Designing a minibinder against an XdhC family protein

Target, an XdhC family protein: MNIYEEGLSILRDKKSFVLASIVRSNGSTPRSKGTQMIIREDGSIFSTVGGGKMEASCIEKGVRSIKNKKTFIYEFNLDNKDANKSEMVCGGSGEILINYMDCNDDNNLLIMEK

Starting binder: NEEIELESKSGKYGTLVLMAVFEVKERRPDLSEEELERVEKKARELVKEYRKKGASIDEIVKALKKLIVEFLSQ

In silico complex, binder last:
Amino acid sequence: MNIYEEGLSILRDKKSFVLASIVRSNGSTPRSKGTQMIIREDGSIFSTVGGGKMEASCIEKGVRSIKNKKTFIYEFNLDNKDANKSEMVCGGSGEILINYMDCNDDNNLLIMEK
Amino acid sequence: NEEIELESKSGKYGTLVLMAVFEVKERRPDLSEEELERVEKKARELVKEYRKKGASIDEIVKALKKLIVEFLSQ
Repeated sequence: MNIYEEGLSILRDKKSFVLASIVRSNGSTPRSKGTQMIIREDGSIFSTVGGGKMEASCIEKGVRSIKNKKTFIYEFNLDNKDANKSEMVCGGSGEILINYMDCNDDNNLLIMEK
Repeated sequence: NEEIELESKSGKYGTLVLMAVFEVKERRPDLSEEELERVEKKARELVKEYRKKGASIDEIVKALKKLIVEFLSQ
């Protein structure tokens, strides 16, 4: 089952969700442009955008997106202290589209269909 | 500023273009970054043309789906 089939199932169940997509990535990121994840109203997910604190922030923003019915770009930077330890790792950065998929918008059914 | 809202009509159209590109990438992961850039360019041109004609969001989504199918069958 792919992400589009899962999203369609959620919409048919009369629920909204977020389709989170990496739209830009620079440097060392765990996943690259085009990686997608579904975030449900309850914060559960389908697939991943790479794990860690960035994904946790993405999920929190997705739940808020559904509550507030807003689509936005989440800009992230993985340049944290753990990444900058003695193991030389340049943190990655990028942008995730937090795309609010309203179950009452028939265009979203059309978008998720094959 | 780590969040950029896409509430305007212009933001909606950009979102549709990106979703078309990502559907192609999801279903054809073998495509190179250059090939995906061509998909994006064609999607942007298609959306721009349809907006000029006063097309509805429905019409634009349907046109993008046809474009996606064309790329998937290559």

All structures and effects on binding described here come from computational prediction, not from laboratory measurement.

1. Binder L18, in helix 1, rests against target V23. Is binding gained or reduced with L18→M? Prediction: gained. Methionine reaches both S21 and V23 on a target strand, perhaps because its longer, flexible chain follows that surface better. The binder also shifts: its G11 backbone hydrogen-bonds to target N99, while its F22 leaves target S21, V23 and K33. This mutant becomes the parent, the design on which further substitutions are made.

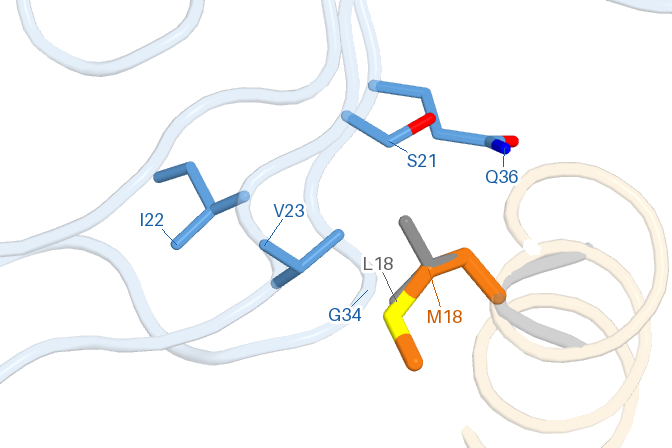
L18→M with the old binder overlaid on the new pose, showing the old side chain in gray, the new one in orange, and target S21, I22, V23, G34 and Q36 in blue. Only one of the repeated predictions is pictured each time, with dashes for its possible hydrogen bonds; the text follows the consensus of the predictions, so the two can differ.

2. In the binder's opening loop, I4 pairs backbone to backbone with target I73 and touches target E75. Suppose someone swaps in I4→T: is that an upgrade for binding? Prediction: no, a downgrade. Threonine holds no lasting contact, and the binder sits differently. Its backbone could make the same bond, so the larger, nonpolar isoleucine probably helps keep the loop in place.

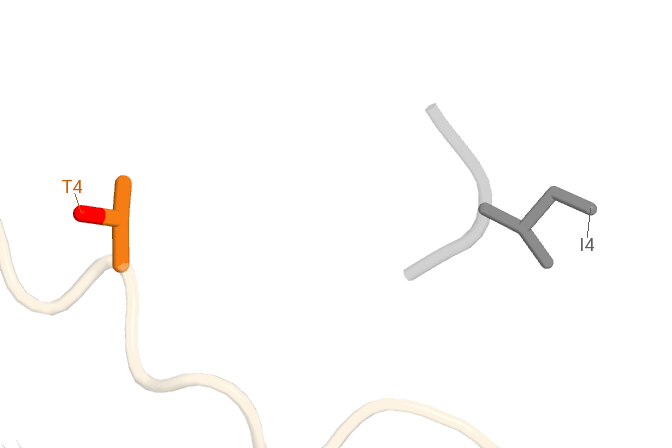
I4→T with the old binder overlaid on the new pose and no target residue near enough to draw.

3. Binder K12, in helix 1, forms a salt bridge with target D105 and lies against target N107 and I111. If K12→A goes in, is the complex more or less stable? Prediction: less stable. Alanine only grazes target N99 and I111. This parent seems to depend on lysine's charge, its long nonpolar stem, or both.

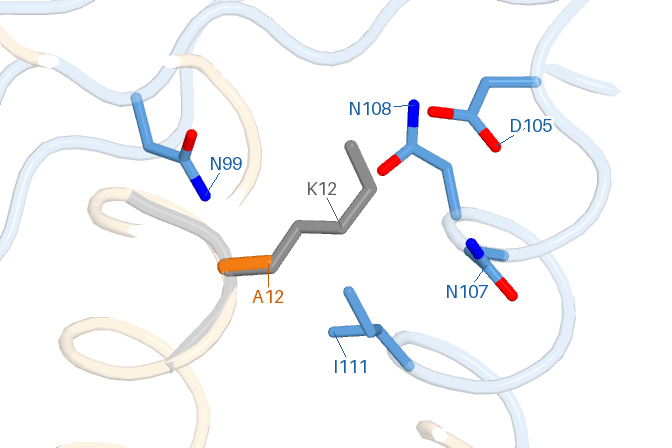
K12→A beside target N99, D105, N107 and I111.

4. Binder M19, in helix 1, sits against target Y4, I111 and M112. Is binding gained or reduced with M19→S? Prediction: gained, by a large margin. Serine still touches target Y4 and now hydrogen-bonds to both Y4 and Q36. A small hydroxyl side chain likely suits their polar groups better than a bulky nonpolar one does. This mutant is the new parent.

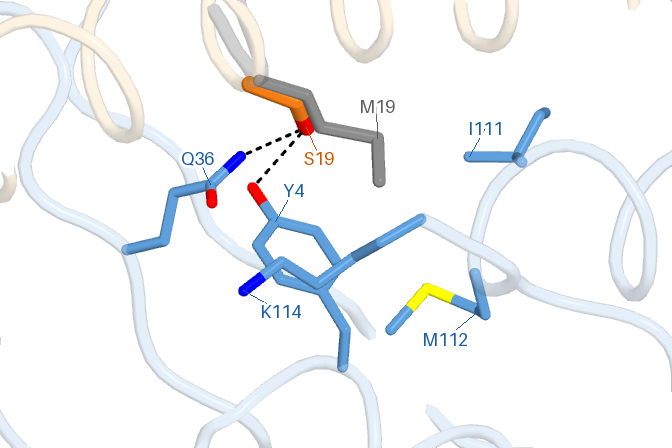
M19→S among target Y4, Q36, I111 and M112.

5. Binder E23, in helix 1, only brushes target K114. Would swapping in E23→D be an upgrade for binding? Prediction: no, a large downgrade. Aspartate makes only glancing contact with target Q36, and the binder adopts another pose. The charge is the same, and such faint contacts do not explain so large a loss.

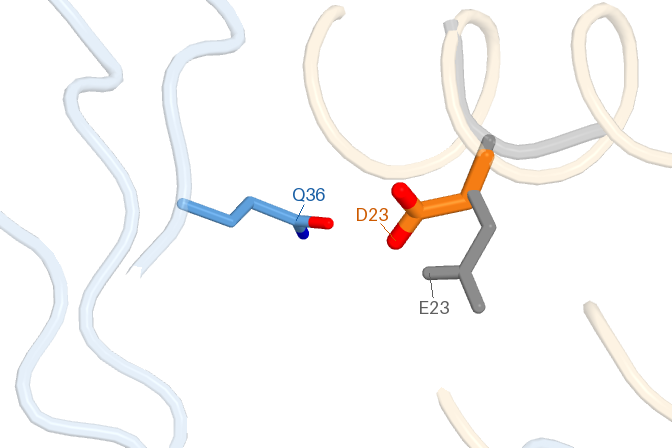
E23→D near target Q36, with the old binder overlaid on the new pose.

6. In binder helix 1, G14 scarcely reaches target L97, while F22 lies against target I3, Y4, G34 and Q36. With G14→L/F22→G, is the complex more or less stable? Prediction: more stable. Leucine nestles against target V23, I73 and L97, while G22 just skims target G34. Binder K25 gains a hydrogen bond to the backbone of target K33, though binder E2 and G11 lose theirs to target E75 and N99. Leucine may cover a hydrophobic patch while removing the ring lets the helix settle, but neither substitution can be credited alone. Both pass into the parent.

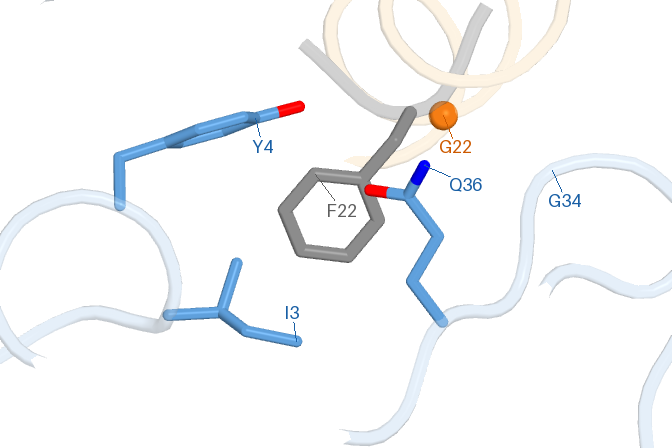
F22→G with target I3, Y4, G34 and Q36.

7. Binder S19 hydrogen-bonds to target Y4 and Q36. Is binding gained or reduced with S19→Q? Prediction: reduced. Glutamine touches target Y4 and bonds to the backbone of target I111, but gives up both of serine's hydrogen bonds. Since methionine also does worse than serine, the site appears to favor a short side chain with a well-placed polar group.

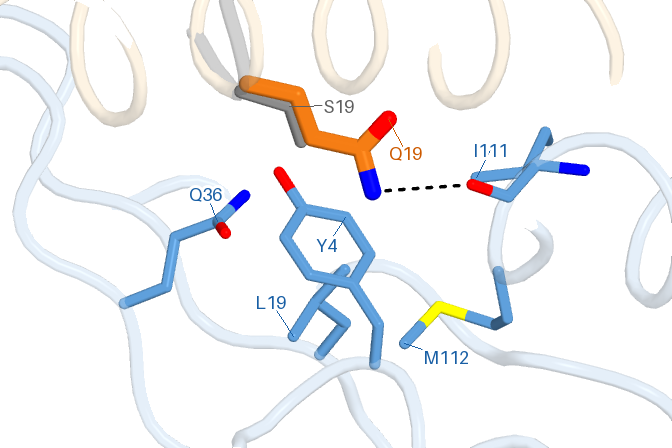
S19→Q among target Y4, L19, Q36, I111 and M112.

8. Binder E70, in helix 3, has no persistent partner on the target. Suppose E70→A is swapped in: is that an upgrade for binding? Prediction: no, more of a wash. Alanine finds no partner either, so this charge probably matters little to the interface. The parent is kept.

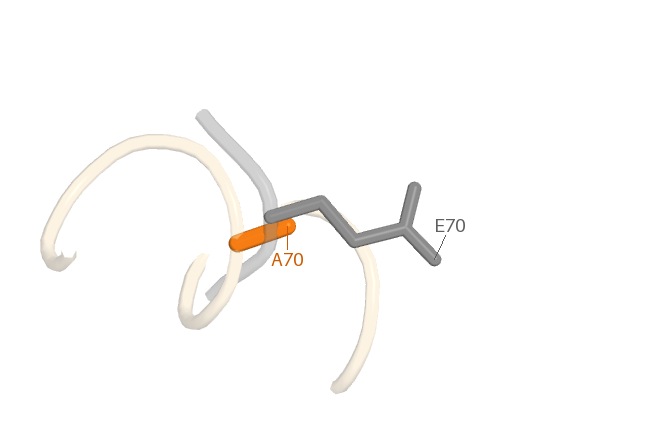
E70→A, with no target residue close enough to show.

9. In the present parent, binder K12 still pairs with target D105 and touches target N107 and I111. If K12→A goes in now, is the complex more or less stable? Prediction: about equally stable. Alanine again only grazes target N99 and I111, while binder D58 picks up contact with target L110. The substitutions adopted since mutant 3 may make the interface less reliant on lysine. The parent retains K12.

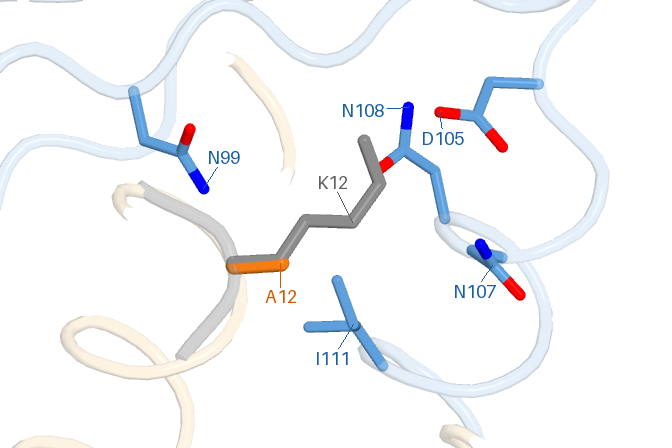
K12→A with target N99, D105, N107, N108 and I111.

10. Binder E3, in the opening loop, forms salt bridges with target K61 and R64 and leans on target F72. Is binding gained or reduced with E3→Y? Prediction: reduced. Tyrosine keeps the F72 contact but loses both salt bridges. A neutral ring apparently cannot replace a negative charge beside these basic residues of a target helix.

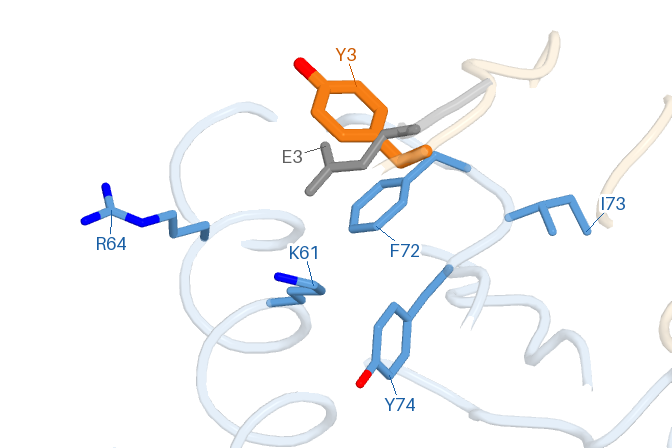
E3→Y beside target K61, R64 and F72.

11. Binder L14 covers target V23, I73 and L97. Would L14→F be an upgrade for binding? Prediction: no, a downgrade. Phenylalanine meets the same residues, and the binder's loop even adds contacts with target K61 and E75, so the contacts alone do not explain the loss. The rigid, larger ring may simply fit the patch less well than leucine.

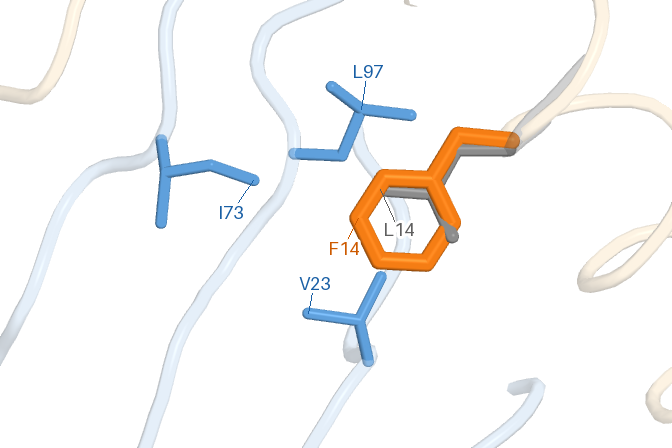
L14→F against target V23, I73 and L97.

12. Binder N1, at the tip of the loop, has no regular contact with the target. If N1→S goes in, is the complex more or less stable? Prediction: about equally stable. Serine hydrogen-bonds to target K61, and binder D58 meets target L110. A bond at a chain end, probably mobile and competing with water, may be worth little. The parent stands.

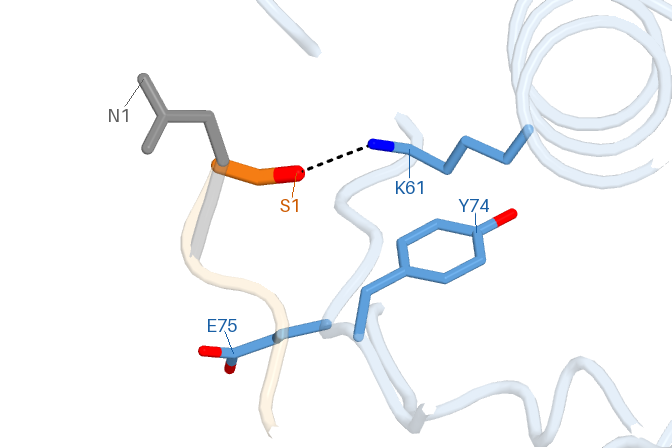
N1→S near target K61, Y74 and E75.

13. Binder E2, in the loop, skims target I73, Y74 and E75, and binder I57, in helix 3, rests on target N107 and L110. Is binding gained or reduced with E2→P/I57→M? Prediction: neither; it is about unchanged. Each new residue keeps its predecessor's contacts, suggesting that both sites allow some variety in shape. Neither substitution is carried forward.

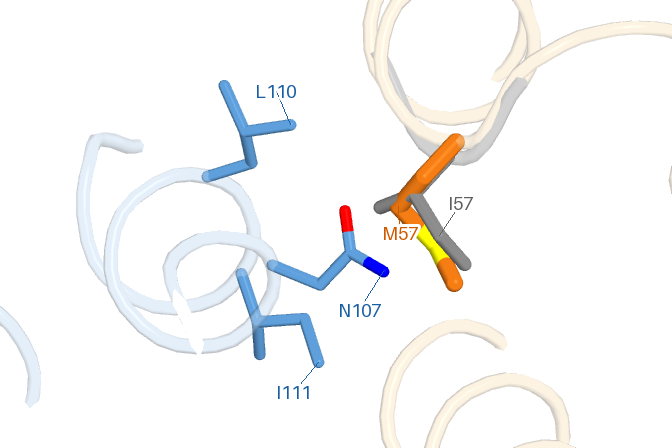
I57→M beside target N107, L110 and I111.

14. Binder G22 hardly meets target G34. Suppose someone swaps in G22→S: is that an upgrade for binding? Prediction: no, more of a wash. Serine hydrogen-bonds to the backbone of target G34 and touches target Q36, and the binder's loop regains contact with target E75. There seems to be room for a small side chain, though its bond may only repay the cost of shedding water. Glycine stays.

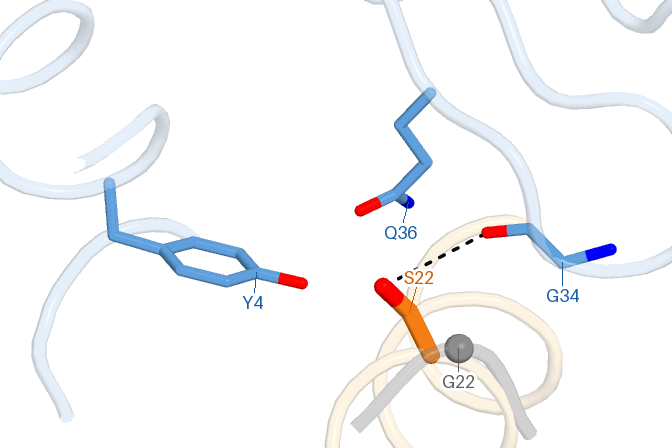
G22→S with target Y4, G34 and Q36.

15. Neither N1 nor E23 of the present parent holds a steady contact with the target. With N1→S/E23→D, is the complex more or less stable? Prediction: about equally stable. Serine touches target Y74, while aspartate lies against target Y4, hydrogen-bonds to it and forms a salt bridge with target K114. The large loss in mutant 5 does not recur, so aspartate's effect likely depends on the rest of the binder. The parent is unchanged.

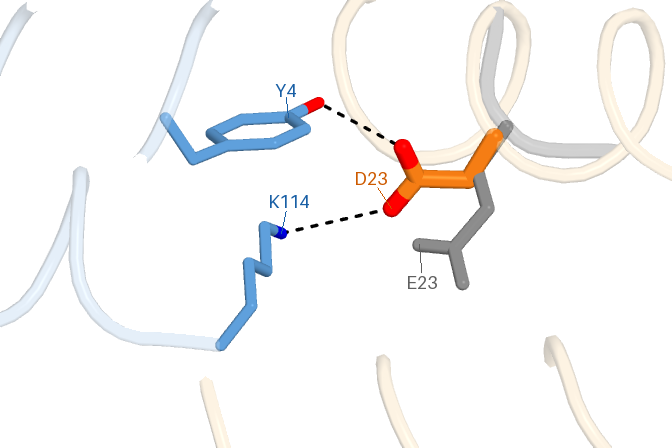
E23→D beside target Y4 and K114.

16. Binder E23 lacks a lasting partner, and binder I57 lies against target N107 and L110. Is binding gained or reduced with E23→D/I57→M? Prediction: neither; it is much the same. Aspartate again engages target Y4 and K114, methionine keeps isoleucine's partners, and binder K65 bonds to the backbone of target E113. Aspartate thus appears tolerated without N1→S, but the added contacts bring no clear predicted benefit, and the pair is not adopted.

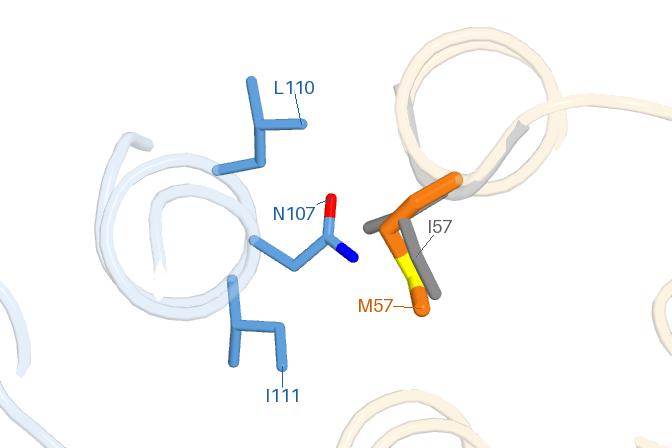
I57→M against target N107, L110 and I111.

17. Binder E40, in helix 2, forms a salt bridge with target K33, and binder V61, in helix 3, just reaches target L110. Would E40→D/V61→I be an upgrade for binding? Prediction: no, a wash. Aspartate preserves the salt bridge, and binder V21 and E37 also engage target K33. The new isoleucine settles on target L110, while binder I57 trades that residue for target I111. With charge and nonpolar character conserved, the contacts may be rearranged more than improved. The parent is retained.

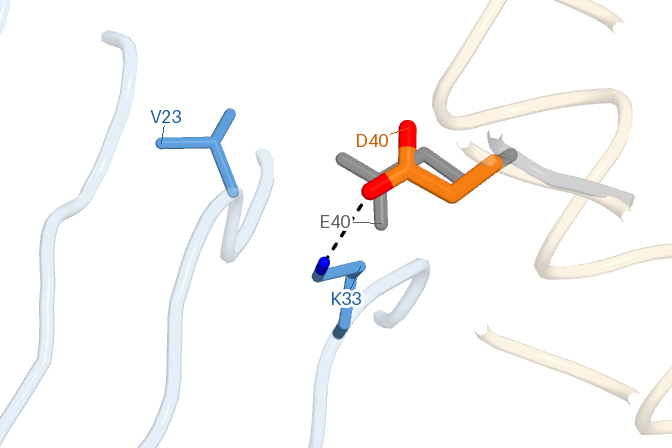
E40→D near target V23 and K33.

18. Binder N1 in the loop and R51 in helix 2 both lack consistent target contacts. If N1→S/R51→A goes in, is the complex more or less stable? Prediction: about equally stable. Neither replacement engages the target, which probably explains the lack of effect, and neither is kept.

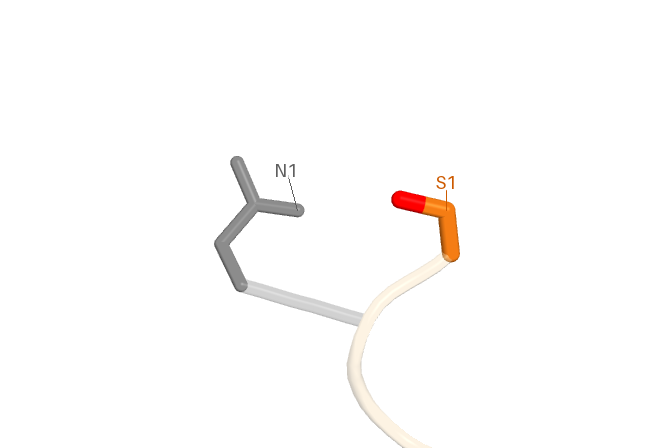
N1→S with the old binder overlaid on the new pose and no target residue within drawing range.

The best design overall is mutant 6, which carries G14→L/L18→M/M19→S/F22→G relative to the start. It is predicted to bind far better than the starting binder, and its interface is modelled with confidence.

Final binder: NEEIELESKSGKYLTLVMSAVGEVKERRPDLSEEELERVEKKARELVKEYRKKGASIDEIVKALKKLIVEFLSQ

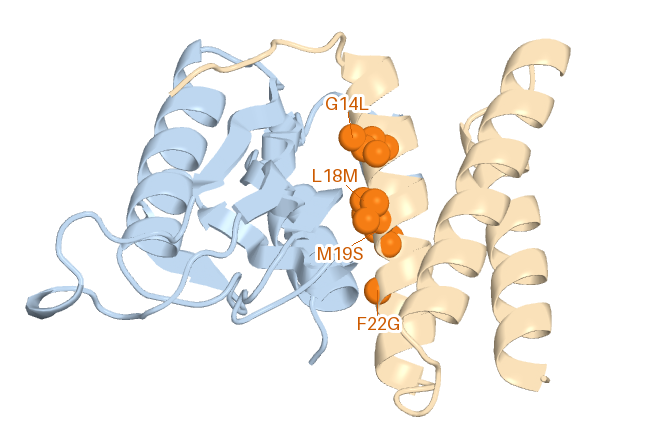
The whole final complex, with the target in pale blue, the binder in pale orange and the side chains that differ from the start as orange spheres.

What, then, does this target want from a binder? Along binder helix 1, the predictions favor leucine at 14 against target V23, I73 and L97, methionine at 18 across target S21 and V23, and especially a small serine at 19 bonded to target Y4 and Q36. Alongside L14, glycine and serine serve about equally at binder position 22. Binder K12 is worth keeping opposite target D105, although its predicted value depends on the parent.

In the binder's loop, the predictions favor an acidic residue at 3 facing target K61 and R64, and isoleucine at 4, with the backbones of I4 and L6 paired to target I73 and T71. An acid at binder position 40 meets target K33, and a nonpolar residue at 57 meets target N107 and L110; both accept similar side chains in the combinations tried.

The predictions disfavor tyrosine at binder position 3, threonine at 4, phenylalanine at 14 and the longer methionine or glutamine at 19, and they make aspartate at 23 a risk without a clear reward. Extra hydrogen bonds at binder positions 1, 22 and 23 bring no clear predicted gain, so preserving the fit of helix 1 and the loop appears to matter more than adding contacts.